Q: The target is a bacteriophage head-tail adaptor from Sphingobium: MKTAPRNRLVTIEFRTVAEDGYGGEIEVWAEYCRAYAAVYYGSGKEQREAAQVAGSQVASFEILSDSKSRAISVIDHRISFDGGTWNVTAKQDLGLNDGVRVTAIREAA

The starting design is an 85-residue minibinder: SELAREIRRLAEEVPLEEFLRRFREMARGRFSGGELMRLFFELQRIFLRKELRKAFARGEPFDTARASAKVYPPLIEAVLEVAAQ

Structure prediction before any mutation:
């Protein structure tokens, strides 16, 4: 029996901070990696909270475990997928043979 | 917005408990749900970075799950309260 296939391409982006020349800081997001993910749309407490605040969609992205995916963090990464930006709220390492699960909330337009 | 910038600066300057008290007053009736969610993400990152800096200062490995458990629940609760008003 097969689990859901990892057939959706996502772009993982990495945050850096640059100075704007006026003493301020700006966030610069660049591609960190691209990965095929199994996408699962949320239905639990986090989804209810996100919907309550802003009608936001929650999803989990399960991707192959490797050195890049294991380094994904709430602090420094986000996901570009399906025409939207998804802000990471949790990352779970499922084991080297089981993958990485990244939970994220779609930013409102 | 100028208020959002002030709130982010406050998050950098004061501990989480004091921040949440002041945030509830400062943000009341001032933001759409979408603006609150964007602010939530920014604030979460700020407070997680503060936890990372504390761990580094102590010479300890950073435990993201433990830090998130400290930051996420009280922050989303405050955002939900502000959104309800």
């Amino acid at each position: 029996m097969k689990t859901a296939p990892r057939n959706r391409l996502v772009t993982i982006e990495f945050r850096t901070v640059a100075e704007d020349g006026y003493g301020g800081e700006i966030e610069v997001w660049a591609e960190y990696c691209r990965a095929y993910a199994a996408v699962y749309y949320g239905s639990g407490k986090e989804q209810r909270e996100a919907a309550q605040v802003a009608g936001s969609q929650v999803a989990s992205f399960e991707i192959l475990s490797d050195s890049k995916s294991r380094a994904i963090s709430v602090i420094d990464h986000r996901i570009s997928f399906d025409g939207g930006t998804w802000n990471v709220t949790a990352k779970q390492d499922l084991g080297l043979n089981d993958g990485v699960r990244v939970t994220a909330i779609r930013e409102a337009a | 917005s100028e208020l959002a910038r002030e709130i982010r600066r406050l998050a950098e300057e004061v501990p989480l408990e004091e921040f949440l008290r002041r945030f509830r007053e400062m943000a009341r009736g001032r933001f759409s749900g979408g603006e609150l969610m964007r602010l939530f993400f920014e604030l979460q990152r700020i407070f997680l970075r503060k936890e990372l800096r504390k761990a580094f200062a102590r010479g300890e490995p950073f435990d993201t799950a433990r830090a998130s458990a400290k930051v996420y629940p009280p922050l989303i609760e405050a955002v939900l309260e502000v959104a309800a008003q």

Where do they meet?

A: The binder's third and fourth helices cover a target helix bearing Glu49 and Val53, strands bearing Asn87, Thr89 and Ile105, and a loop bearing Val74 and Ile75. Every structure and binding verdict here is a computed prediction, not a measurement. Each design is compared with the best so far, called the reference.

Q: Binder Phe41 rests on target Asn87 and Ile105. Is phenylalanine 41 to aspartate likely to make the binder stickier?

A: No, likely far less sticky. No reliable bound arrangement emerges, perhaps because burying a charge beside target Ile105 is costly.

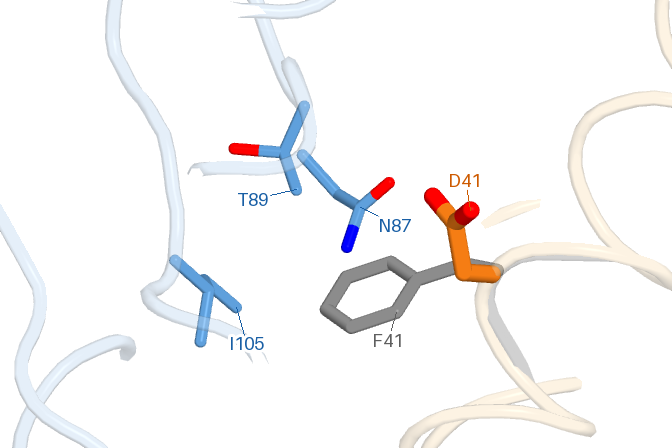
Phenylalanine 41 to aspartate, overlaid on the reference pose, with the old side chain gray, the new orange, and target Asn87, Thr89 and Ile105 blue. These views use one predicted model apiece and draw its polar contacts as dashes; a bond that most other predictions lack is treated as absent in the text.

Q: In which direction does phenylalanine 41 to glutamine, at that same patch, push binding?

A: Downward, in the prediction. Glutamine hydrogen-bonds to target Asn87 but leaves Ile105, suggesting that a polar bond cannot replace the nonpolar packing.

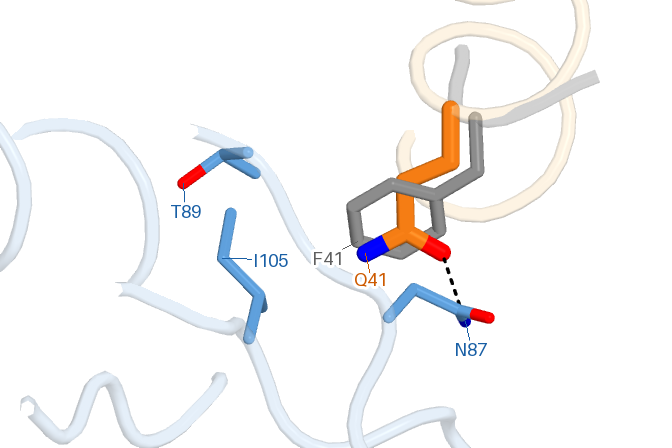
Phenylalanine 41 to glutamine, with target Asn87, Thr89 and Ile105.

Q: Binder Arg45 touches target Trp29 and Ile75 and hydrogen-bonds to Asn87. If the reference acquires arginine 45 to tyrosine, where would binding move?

A: Downward, most likely. Tyrosine meets target Arg15 and Ile75, which may not repay the lost Trp29 contact and hydrogen bond.

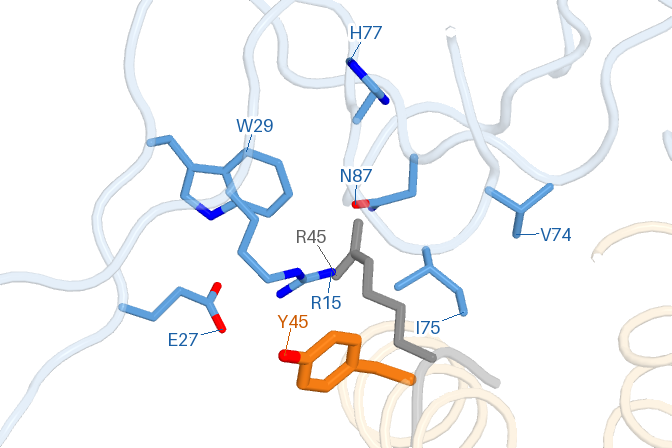
Arginine 45 to tyrosine, with target Arg15, Trp29, Ile75 and Asn87.

Q: Binder Ile76 lies against target Glu49. Does isoleucine 76 to methionine disrupt association?

A: No, predicted association improves, and this becomes the reference. Methionine touches the same residue, so the contacts leave the gain unexplained.

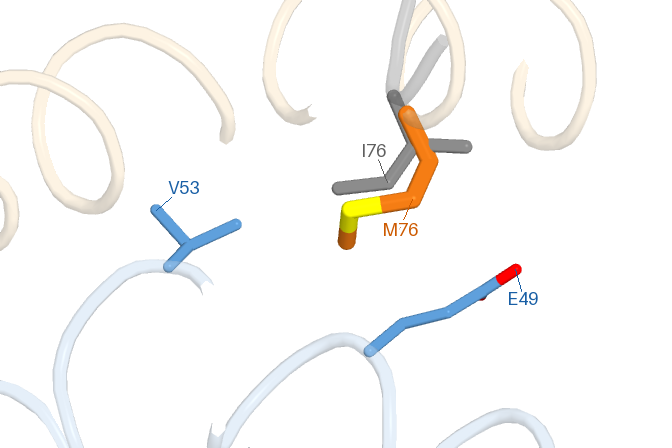
Isoleucine 76 to methionine, with target Glu49 and Val53.

Q: Is phenylalanine 41 to tyrosine, over target Asn87 and Ile105, likely to make the binder stickier?

A: No, likely about the same, so the reference stands. Both contacts survive, presumably because the ring does.

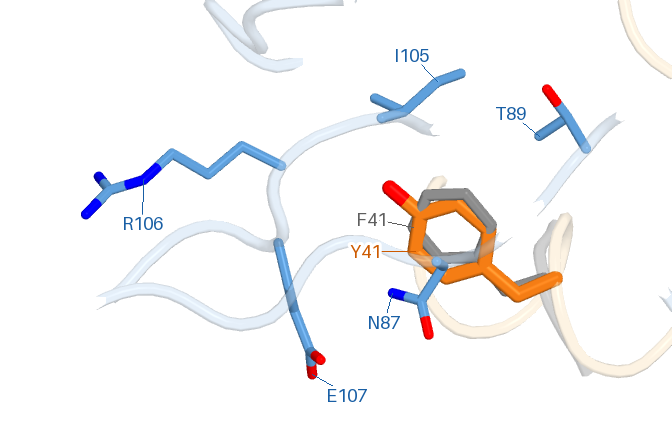
Phenylalanine 41 to tyrosine, with target Asn87, Thr89 and Ile105.

Q: Binder Phe40 has no lasting target contact. Which way does phenylalanine 40 to isoleucine, together with phenylalanine 41 to tyrosine, push binding?

A: Sharply downward, as modelled. The tyrosine touches target Asn87, Thr89 and Ile105, but several contacts with the target helix vanish. Since tyrosine alone is neutral, the position 40 edit or the pairing seems responsible; Phe40 may support the binder's fold.

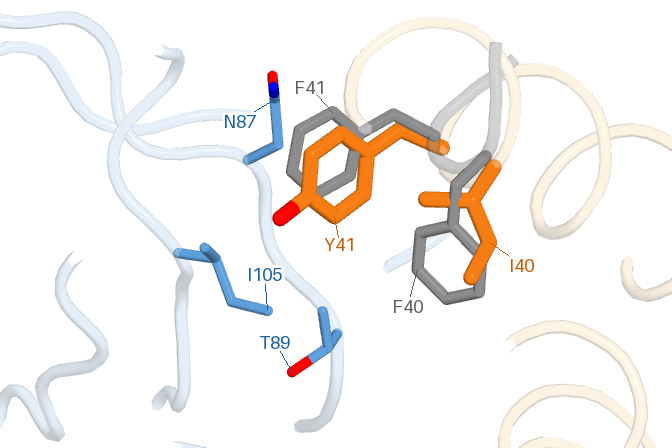
Phenylalanine 41 to tyrosine and phenylalanine 40 to isoleucine, with target Asn87 and Ile105.

Q: In this reference, binder Arg45 touches target Ile75 and forms a salt bridge with Glu27. Where would binding move with arginine 45 to alanine?

A: Downward, most likely. Alanine holds no steady contact, probably being too short to reach.

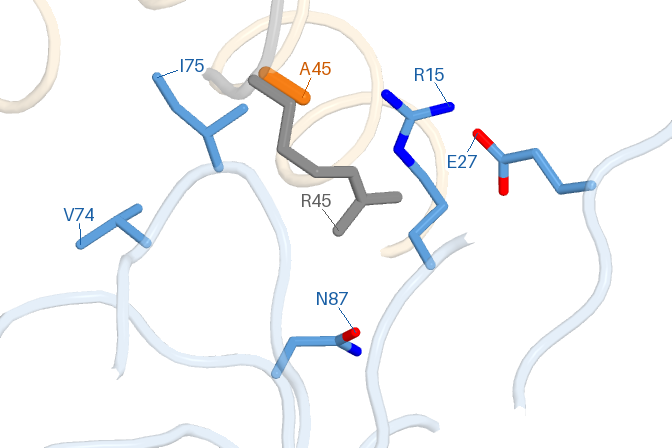
Arginine 45 to alanine, with target Glu27 and Ile75.

Q: Binder Val79 sits on target Val53. Does valine 79 to methionine disrupt association?

A: No, predicted association is essentially unaffected, and valine stays. Methionine only grazes Val53, so its length seems to add nothing.

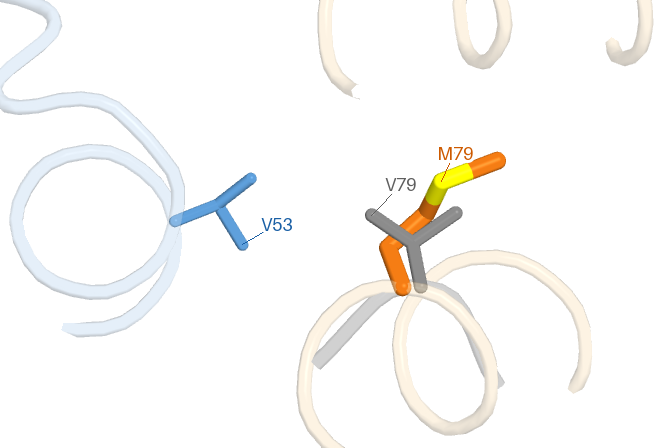
Valine 79 to methionine, with target Val53.

Q: Binder Leu36 just brushes target Val53. Is leucine 36 to valine likely to make the binder stickier?

A: No, likely unchanged, and leucine stays. Valine's contact is similarly faint, suggesting a peripheral position.

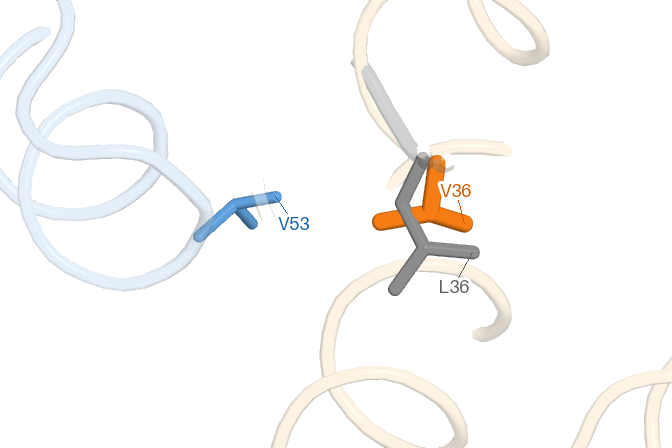
Leucine 36 to valine, with target Val53.

Q: Binder Leu80 meets target Glu49, Gln52 and Val53. In which direction does leucine 80 to valine push binding?

A: Upward, by prediction, and the edit joins the reference. Valine keeps target Glu49 and Val53, while binder Gln44 gains a hydrogen bond to the backbone of target Thr89. A smaller side chain may let the helices settle better.

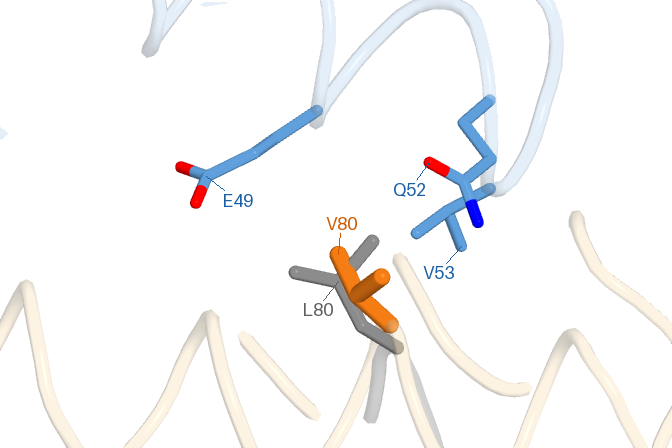
Leucine 80 to valine, with target Glu49, Gln52 and Val53.

Q: Binder Phe41 now covers target Asn87, Thr89 and Ile105, while binder Thr64 skims target Lys91. With phenylalanine 41 to isoleucine and threonine 64 to glutamate, where would binding move?

A: Upward, most likely, and both carry forward. Isoleucine touches target Asn87; glutamate lies against target Ser73 and Val74 and hydrogen-bonds to the backbone of Val74 and Ile75. A carboxylate suits backbone amides and may anchor this loop, but neither edit is tested alone.

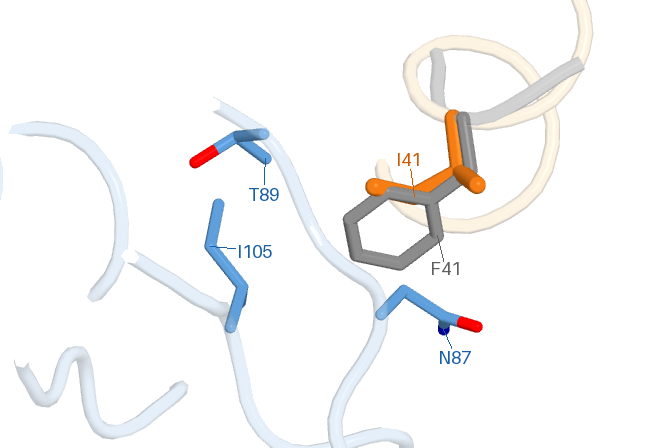
Phenylalanine 41 to isoleucine, with target Asn87, Thr89 and Ile105.

Q: Binder Leu48 leans on target Val74 and Ile75. Does leucine 48 to phenylalanine disrupt association?

A: No, computed association holds level, and leucine stays. The ring meets both residues, so either hydrophobic side chain seems to serve.

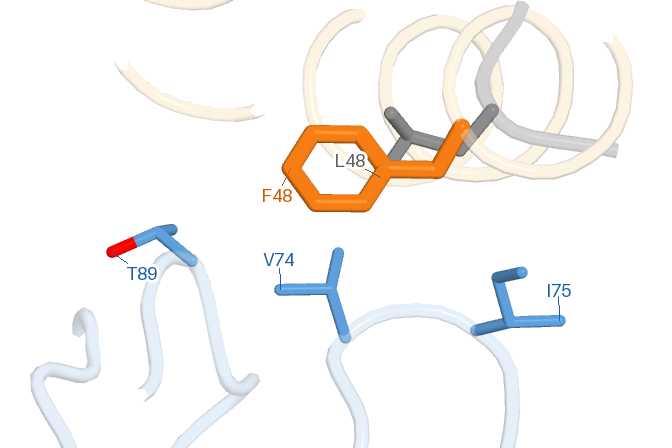
Leucine 48 to phenylalanine, with target Val74, Ile75 and Thr89.

Q: Binder Arg45 now touches target Trp29 and Ile75 and hydrogen-bonds to Val74's backbone. Is arginine 45 to isoleucine likely to make the binder stickier?

A: No, likely much the same, so arginine remains. Isoleucine keeps only target Ile75, which may suffice with binder Glu64 holding the loop.

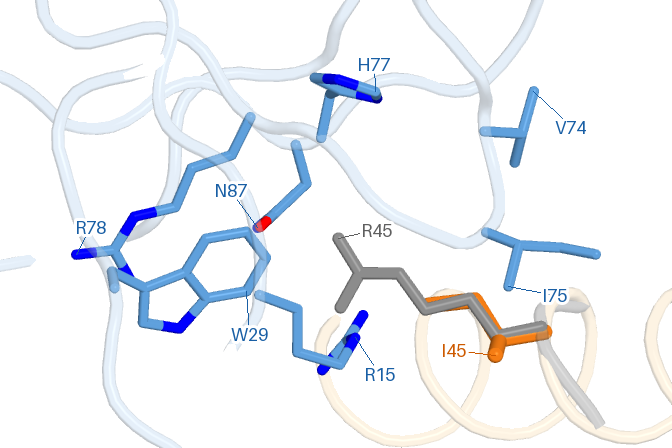
Arginine 45 to isoleucine, with target Trp29, Val74 and Ile75.

Q: Binder Met76 rests on target Glu49. Which way does methionine 76 to lysine push binding?

A: Steeply downward, in the prediction, despite a new salt bridge to Glu49. Binder Ser68 loses its hydrogen bond to target Thr89, and binder Leu52 leaves target Ile75. Stripping water from lysine may cost more than the charge pair returns.

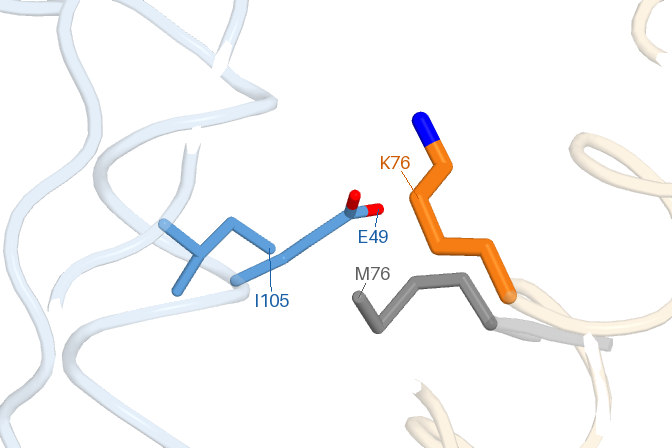
Methionine 76 to lysine, with target Glu49 and Ile105.

Q: Binder Met37 contacts target Ala50, Val53 and Ile105, and binder Val80 contacts target Glu49 and Val53. Where would binding move with methionine 37 to arginine and valine 80 to threonine?

A: Far downward, most likely, with no trustworthy placement on the target. Added charge and polarity probably suit this largely nonpolar patch poorly, though the edits' effects cannot be separated.

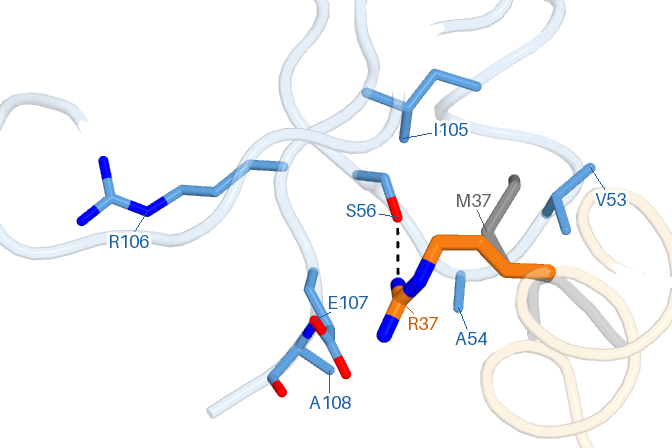
Methionine 37 to arginine, with target Val53, Ala54 and Ile105.

Q: Binder Arg45 and Glu64 both hydrogen-bond to the target loop. Does arginine 45 to valine with glutamate 64 to leucine disrupt association?

A: Yes, association is predicted to weaken. Valine touches target Ile75 and leucine touches target Ser73 and Val74, but neither side chain can hydrogen-bond to the backbone, which may explain the drop.

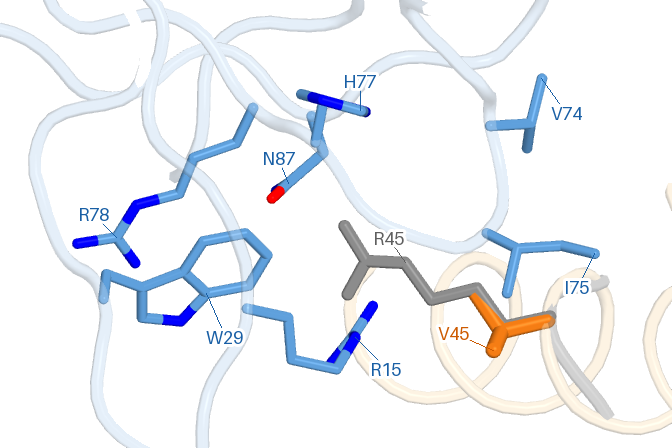
Arginine 45 to valine, with target Trp29, Val74 and Ile75.

Q: Binder Gln44 touches target Val74 and hydrogen-bonds to Thr89's backbone. Is glutamine 44 to tyrosine, again with arginine 45 to valine, likely to make the binder stickier?

A: No, likely about unchanged, so neither is kept. Tyrosine preserves those contacts and also lies against Thr89, while valine touches target Ile75. Retaining binder Glu64 may cushion the loss of arginine, or tyrosine may compensate.

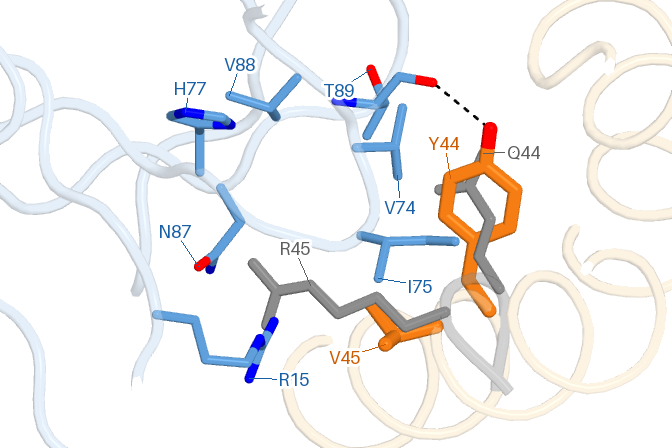
Arginine 45 to valine and glutamine 44 to tyrosine, with target Val74, Ile75 and Thr89.

Q: Which design is best overall?

A: The one combining isoleucine 76 to methionine, leucine 80 to valine, phenylalanine 41 to isoleucine and threonine 64 to glutamate. Its interface is confidently modelled, and it is predicted to bind far better than the start: SELAREIRRLAEEVPLEEFLRRFREMARGRFSGGELMRLFIELQRIFLRKELRKAFARGEPFDEARASAKVYPPLMEAVVEVAAQ

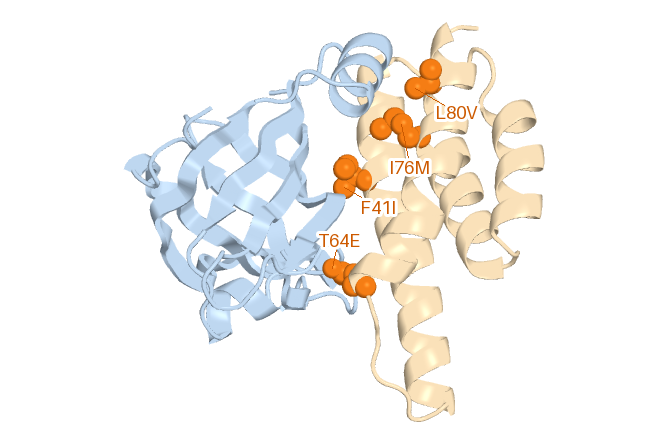
The final complex, with the target pale blue, the binder pale orange and the changed side chains as orange spheres.

Q: What does this target want from a binder?

A: The predictions favor nonpolar side chains against the target helix: binder Met37, a flexible Met76 and a compact Val80. Over the strands, they favor a hydrophobic or aromatic residue at binder position 41, with binder Gln44 and Ser68 bonding to the backbone of target Thr89.

At the target's Val74 and Ile75 loop, they favor hydrophobic cover, as from binder Leu48 and Leu52, plus backbone hydrogen bonds, as from binder Glu64 and Arg45. With Glu64 present, isoleucine also serves at 45; tyrosine and alanine, tried only without it, fare worse.

They disfavor aspartate or glutamine at binder position 41, and lysine at 76 even opposite a glutamate. Among paired edits, they disfavor making 37 and 80 polar, making 45 and 64 both nonpolar, and combining Ile40 with Tyr41.